Nanobody variants against a bacterial Roadblock/LAMTOR2 domain-containing protein

The target is a Roadblock/LAMTOR2 domain-containing protein from bacteria.

Target sequence: MITDKKGEAAVSDIEQWANRITTSVDAQMAASVYYDEDSSTYVLRLAKGNRVLLFRLSEAQVQTREREEECEKTLRGKIKGLSS

Starting nanobody, numbered sequentially along the chain: QVQLQESGGGLVQAGGSLRLSCTTSGFTFRINTVSWFRQAPGEEREFVGAISLFDGNTYYADSVKGRFTISRDNAKNTFYLQMNSLKTEDTAVYYCAASDYVLIDHSLEGDYDYWGQGTQVTVSS

Predicted starting complex, target first:
Amino acid sequence: MITDKKGEAAVSDIEQWANRITTSVDAQMAASVYYDEDSSTYVLRLAKGNRVLLFRLSEAQVQTREREEECEKTLRGKIKGLSS
Amino acid sequence: QVQLQESGGGLVQAGGSLRLSCTTSGFTFRINTVSWFRQAPGEEREFVGAISLFDGNTYYADSVKGRFTISRDNAKNTFYLQMNSLKTEDTAVYYCAASDYVLIDHSLEGDYDYWGQGTQVTVSS
């Protein structure tokens, strides 16, 4: 489980999780996270140089223990796409 | 693959208006930035303007700001460059370009993954 918190309160946990994985794969890459109230999703922003990739995780994805591996696989795929 | 096709170029008198179109096809769901560049004979290609598909914001080179407007027609996968108050220095081949990414600096050619063939715009005095 990435976080047991909801809404905006979870942003710091998700950002720390994302940065641990991102930094372990590509130290030149930065991750940041914000909460989109309109869609009830977290927007993950991956940046390397001039290029930015945005994608979303739902509250259910970040709060469900069994889905953490799936979320990490998704994040690692995005990191690879941006690094190349 | 994503393909871009420009249209709408031609001959126009100074002070006139022209609208260019960029029609996108293929795996268009990958695109996050669409831009226009132009190149006059003997010159380097220069940035004209861009639209971010993430937030709809538009960006323009100082030389065209206030005269050119970029817009989008989602139903047709078409992007427009409306050019008003045209000047002879606007004479160039105009290119549509697209990137898989949201860009911080929209003017960097190397960050655009897809390019059209270009359409000629000639502004006569």

All structures and outcomes here come from computational prediction, with nothing measured in a lab.

Trial 1 makes the change V102T in CDR3, which is predicted to improve binding. The binder's Val102 forms a backbone hydrogen bond with target Val52 and rests against that residue. Thr102 keeps both contacts and also reaches target Leu54, further along the same strand. Both side chains are beta-branched and suit an extended backbone, so the gain may come from a closer fit along the strand. This variant becomes the baseline.

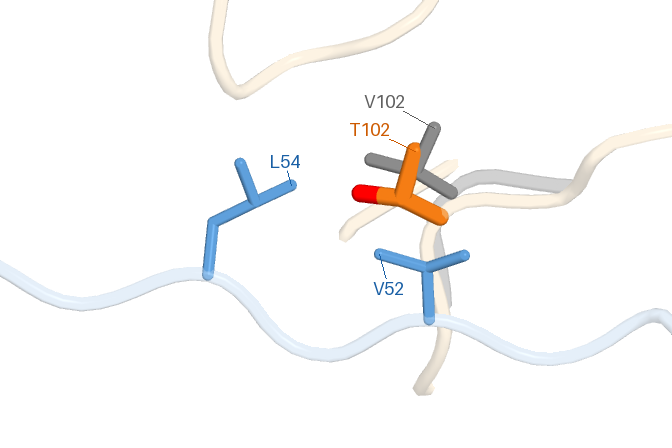
V102T beside target Val52 and Leu54, with the old side chain in gray, the new one in orange and target residues in blue. Each close-up shows one of several predicted models, with close polar atoms joined by dashes; only those that persist from model to model count as bonds in the text.

Trial 2, L103D+D111L, is expected to be a much weaker binder. In the baseline, binder Leu103 lies against target Arg51, while binder Asp111 forms a salt bridge with that arginine and a hydrogen bond with target Asn50. The variant has no reliable placement on the target. Exchanging the positions of the acid and the leucine probably spoils both interactions with the arginine, though the changes cannot be judged separately. Neither is kept.

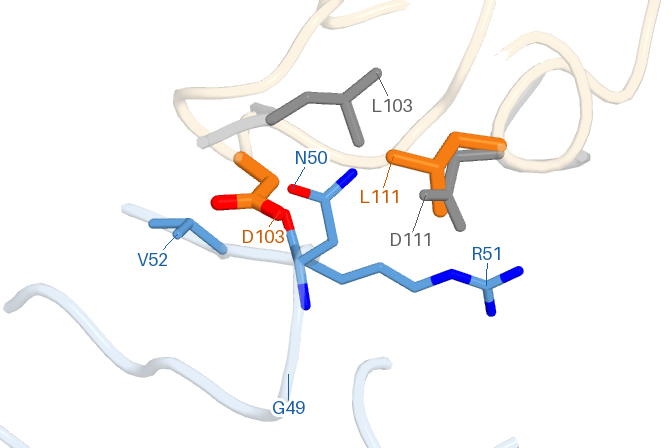
L103D+D111L laid onto the baseline pose, with target Gly49, Asn50, Arg51 and Val52.

With F54W in CDR2, trial 3, predicted affinity increases. The binder's Phe54 touches target Val43 and Leu54, and Trp54 holds these contacts while extending to target Phe55 and Arg56. The larger indole ring seems to cover more of the strand surface, and its flat face suits both hydrophobic neighbors and an arginine. Trp54 joins Thr102 in the baseline.

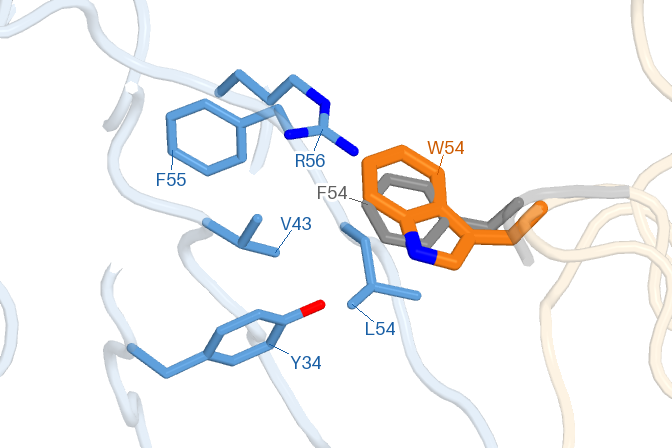
F54W with target Val43, Leu54, Phe55 and Arg56.

Trial 4 introduces Y101I in CDR3 and underperforms badly in silico. Binder Tyr101 sits against target Arg51 and Leu53 on the strand and Leu82 on a helix. With isoleucine, the model finds no dependable binding mode. A short, branched side chain presumably cannot span strand and helix as a ring does. The baseline stays as it is.

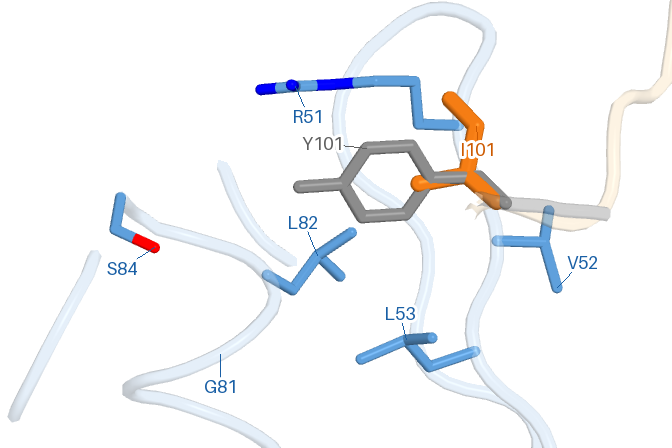
Y101I laid onto the baseline pose, near target Arg51, Leu53, Gly81 and Leu82.

Trial 5 combines F29G+Y101F and is expected to give a stronger binder. Binder Phe101 meets target Arg51, Leu53 and Leu82 just as the tyrosine does. The starting design's hydrogen bond from Tyr101 to the backbone of target Gly81 is already absent in the baseline, so the hydroxyl may be dispensable. Binder position 29, in CDR1, has no consistent contact as either phenylalanine or glycine. The contacts do not explain the gain, and neither change can take the credit alone. Both pass into the baseline.

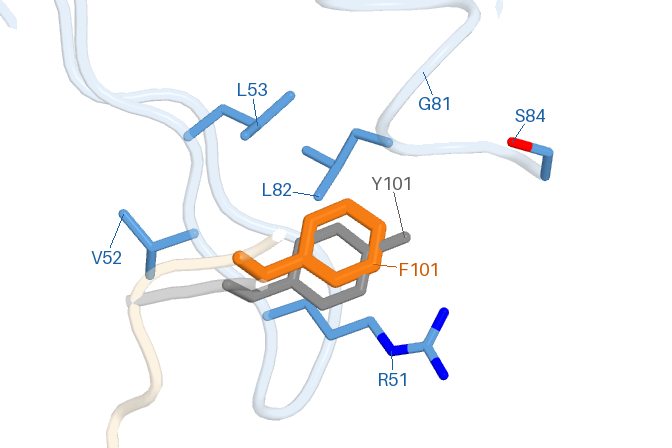
Y101F near target Arg51, Leu53, Gly81 and Leu82.

In trial 6, T102V+L103T, predicted affinity decreases sharply. Binder Thr102 normally touches target Val52 and Leu54, and Leu103 covers target Arg51, but the variant cannot be placed with confidence. One change undoes trial 1, and the other puts a shorter, more polar residue beside the arginine's aliphatic stem. Either could contribute, and both are dropped.

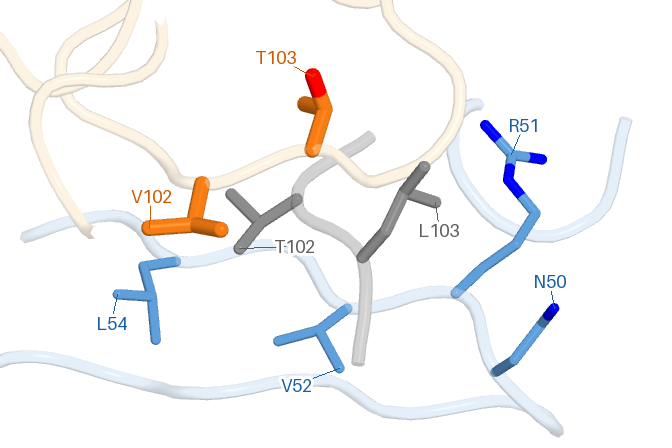
T102V+L103T with target Asn50, Arg51, Val52 and Leu54.

Trial 7 tests D111R, which is predicted to impair binding severely. It removes the CDR3 carboxylate that pairs with target Arg51 and hydrogen-bonds to target Asn50, and no convincing complex results. Placing a long, positive side chain beside the target's arginine likely turns attraction into repulsion. Asp111 stays.

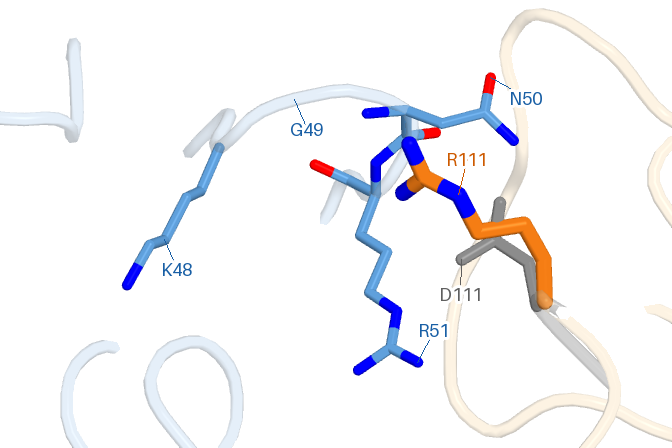
D111R laid onto the baseline pose, with target Lys48, Gly49, Asn50 and Arg51.

Trial 8, W54I, brings a large drop in predicted affinity. Where binder Trp54 spreads over target Val43, Leu54, Phe55 and Arg56, isoleucine makes no lasting contact. Binder Thr102 also loses touch with target Leu54, which suggests that the large CDR2 ring helps seat CDR3 as well. The baseline keeps its tryptophan.

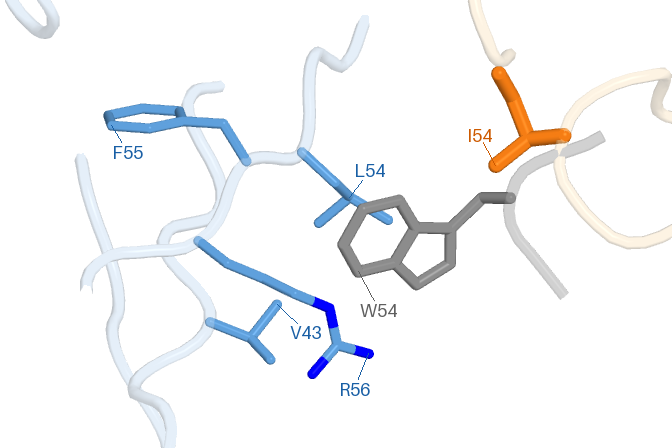
W54I with target Val43, Leu54, Phe55 and Arg56.

Trial 9 pairs T102F+I104H and underperforms the baseline in silico. The backbone hydrogen bonds at both CDR3 positions survive, and binder Phe102 adds target Leu53 to the existing contacts with Val52 and Leu54. His104, however, gives up the close fit that binder Ile104 has against target Asn50 and Val52. That loss may outweigh anything the phenylalanine adds, and the pair is set aside.

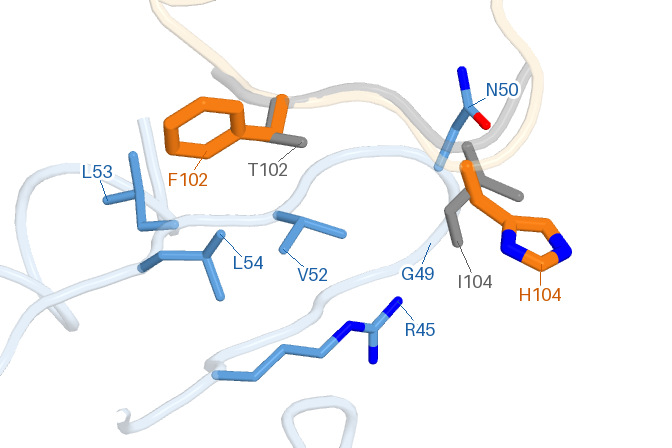
T102F+I104H with target Asn50, Val52, Leu53 and Leu54.

Trial 10, F101Q+L108H, is expected to bind far more weakly. It replaces the binder ring that lies against target Arg51, Leu53 and Leu82, along with the CDR3 leucine that leans on target Asn50. The resulting placement is too uncertain to interpret. Polar glutamine looks a poor partner for the target's leucines, but this trial alone cannot assign the loss. Neither change is retained.

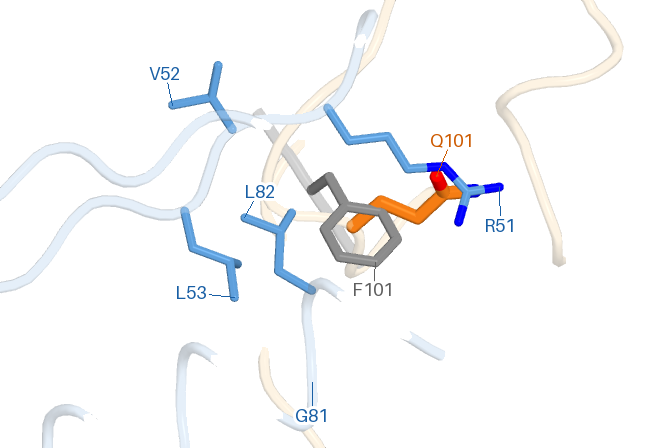
F101Q laid onto the baseline pose, near target Arg51, Leu53 and Leu82.

I104Y, in trial 11, is predicted to impair binding. Binder Tyr104 preserves the isoleucine's backbone hydrogen bonds to target Asn50 and its contacts with Asn50 and Val52. It also reaches target Ala47 and Arg45, hydrogen-bonding to the latter. The contacts do not account for the decline, a reminder that touching more of the target need not make a better design. Ile104 remains.

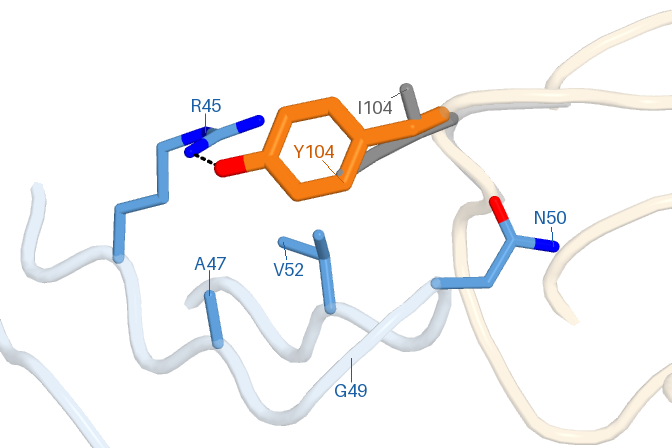
I104Y with target Arg45, Ala47, Asn50 and Val52.

Trial 12 makes L108Q and leaves predicted affinity about the same. Binder Leu108 rests on target Asn50, whereas glutamine only grazes it. This hydrophobic contact therefore appears to contribute little. With no clear gain, the baseline keeps Leu108.

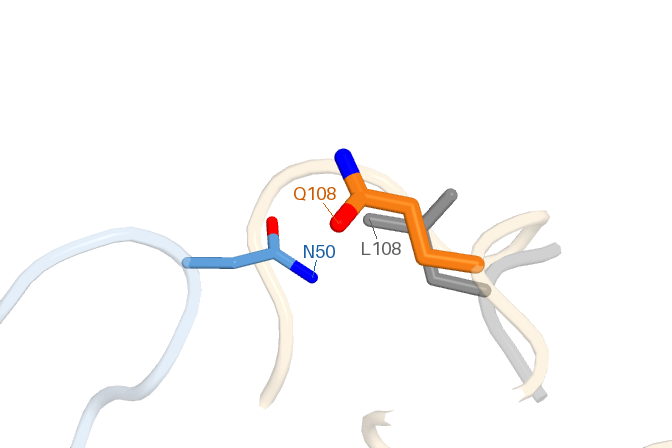
L108Q beside target Asn50.

Trial 13 takes I104H alone, and predicted affinity falls steeply. Binder His104 still touches target Asn50 and holds the backbone hydrogen bonds to it, but loses the isoleucine's contact with target Val52. A polar ring probably suits that valine less well than an aliphatic chain. The loss is larger than in trial 9, so Phe102 seems to compensate partly when histidine is present. The change is discarded.

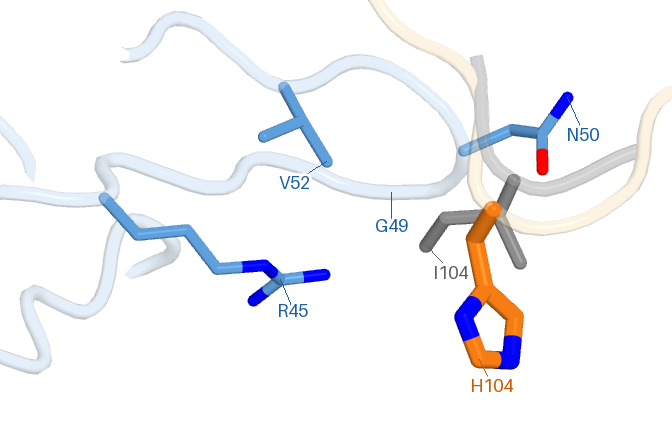
I104H with target Arg45, Gly49, Asn50 and Val52.

Trial 14 isolates F101Q, which is expected to make a much weaker binder. Without the ring against target Arg51, Leu53 and Leu82, the nanobody again has no trustworthy pose. This change is enough to produce a loss like that of trial 10. Together with Y101I, it suggests that the site needs an aromatic shape and that hydrophobicity alone is insufficient. Phe101 stays.

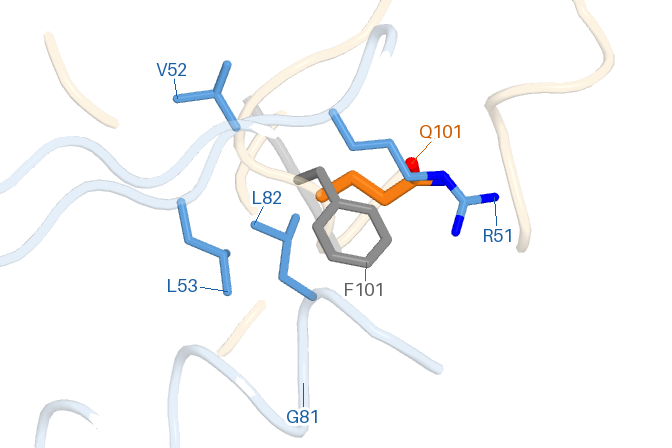
The single change F101Q laid onto the baseline pose, with target Arg51, Leu53, Gly81 and Leu82.

Trial 15, I104F+L108I, underperforms by a wide margin in silico. Both original binder residues touch target Asn50, and Ile104 also meets target Val52, while the variant settles into no clear binding mode. Since position 108 tolerates glutamine and other rings at 104 fare poorly, Phe104 is the likelier cause, although it is not tested alone. The baseline is unchanged.

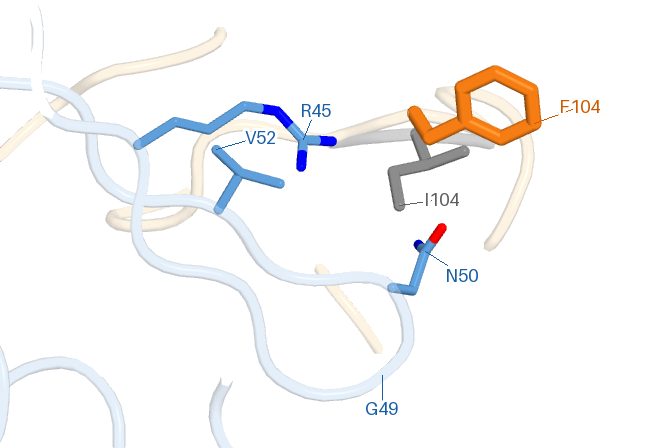
I104F laid onto the baseline pose, with target Arg45, Gly49, Asn50 and Val52.

Trial 16 applies W54K+D111S and is predicted to impair binding greatly. The nanobody adopts a different pose, in which Lys54 has no stable contact to replace those of the tryptophan. Binder Ser111 merely brushes target Val52 and Leu53, without the aspartate's bonds to Asn50 and Arg51. Losing the aromatic cover and the charge pair together probably leaves too little to hold the original orientation. Neither change goes forward.

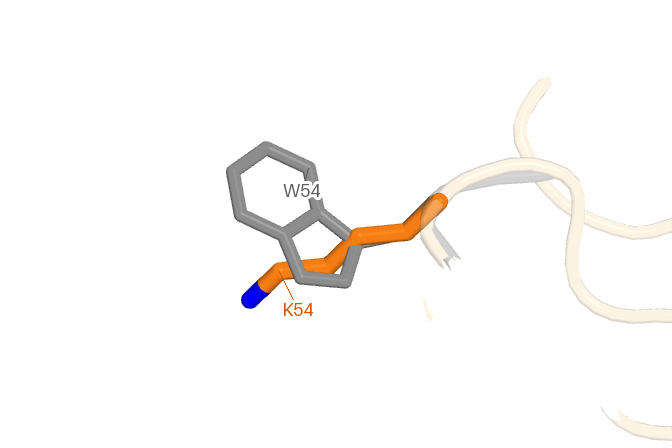
W54K with the baseline binder laid onto the new pose and no target residue near enough to draw.

For trial 17, W54Q+L103E, predicted affinity is far lower. The changes remove the binder's indole from the patch around target Leu54 and its leucine from target Arg51, and the modelled complex becomes unreliable. Glutamate might in principle pair with that arginine, but as in trial 2, there is no sign that an acid at 103 rescues the design. The individual effects are unresolved, and the baseline holds.

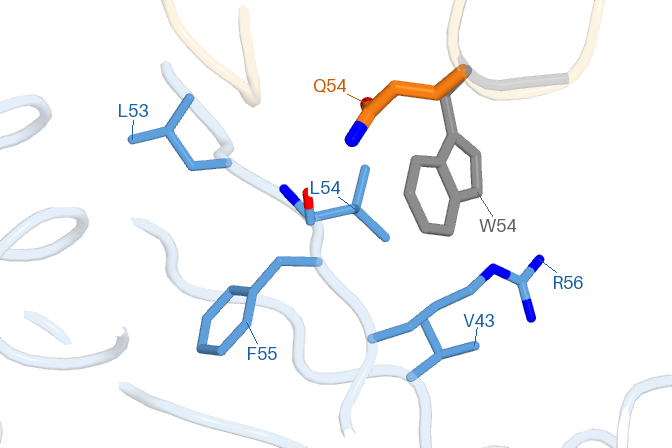
W54Q laid onto the baseline pose, with target Val43, Leu54, Phe55 and Arg56.

Trial 18 makes D105H in CDR3, and the variant is expected to be a far weaker binder. Binder Asp105 hydrogen-bonds through its backbone to target Asn50, whereas His105 has no persistent contact. The pose shifts, separating binder Trp54 from target Phe55 and costing binder Ile104 a backbone hydrogen bond to Asn50. Because the original contact uses the backbone, the aspartate side chain may matter indirectly, perhaps by shaping the loop. The change is not kept.

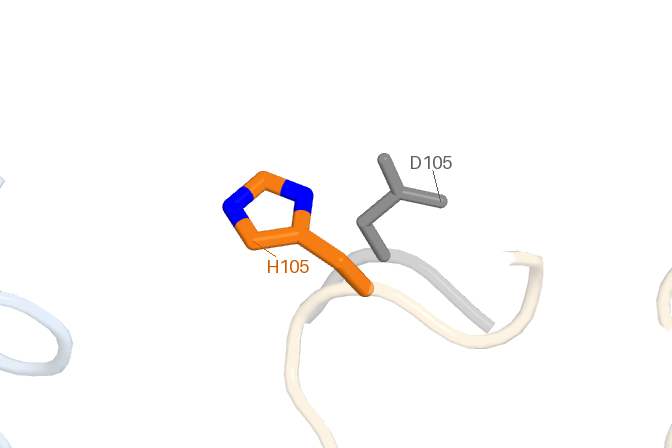
D105H with the baseline binder laid onto the new pose and no target residue near enough to draw.

The best design overall is the baseline from trial 5, carrying F29G+F54W+Y101F+V102T. It is predicted to bind far better than the start, and its interface is modelled with confidence.

Final sequence: QVQLQESGGGLVQAGGSLRLSCTTSGFTGRINTVSWFRQAPGEEREFVGAISLWDGNTYYADSVKGRFTISRDNAKNTFYLQMNSLKTEDTAVYYCAASDFTLIDHSLEGDYDYWGQGTQVTVSS

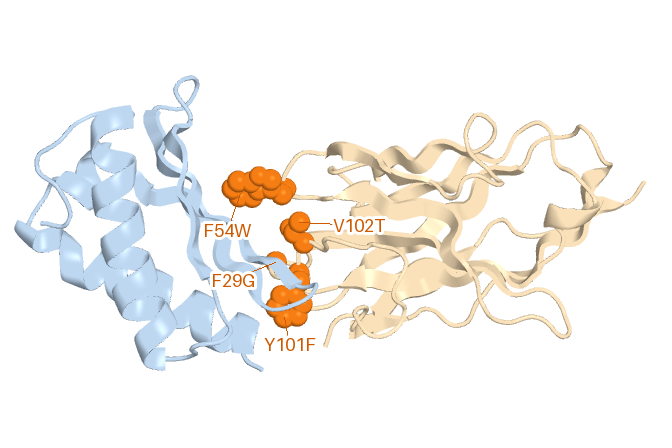
The whole final complex, with the target in pale blue, the binder in pale orange and side chains that differ from the start as orange spheres.

The predictions favor a binder whose CDR3 runs along the target's Asn50 loop and the following strand, with backbone hydrogen bonds from binder position 102 to target Val52 and from 104 and 105 to target Asn50. Aromatic residues appear to anchor this arrangement. Tryptophan does best at binder position 54, over target Val43, Leu54, Phe55 and Arg56, while phenylalanine or tyrosine at 101 spans target Arg51, Leu53 and Leu82. Elsewhere in the binder, the predictions prefer threonine to valine at 102, aliphatic isoleucine at 104, and aspartate at both 105 and 111, the latter pairing with target Arg51. Leu103 is worth retaining against that arginine, though it is only ever changed alongside another residue.

Binder position 108 looks the most forgiving of the contact sites, and Gly29 has no demonstrated role of its own. The binder changes that the predictions disfavor are non-aromatic residues at 54 or 101, rings at 104, histidine at 105 and a positive charge at 111.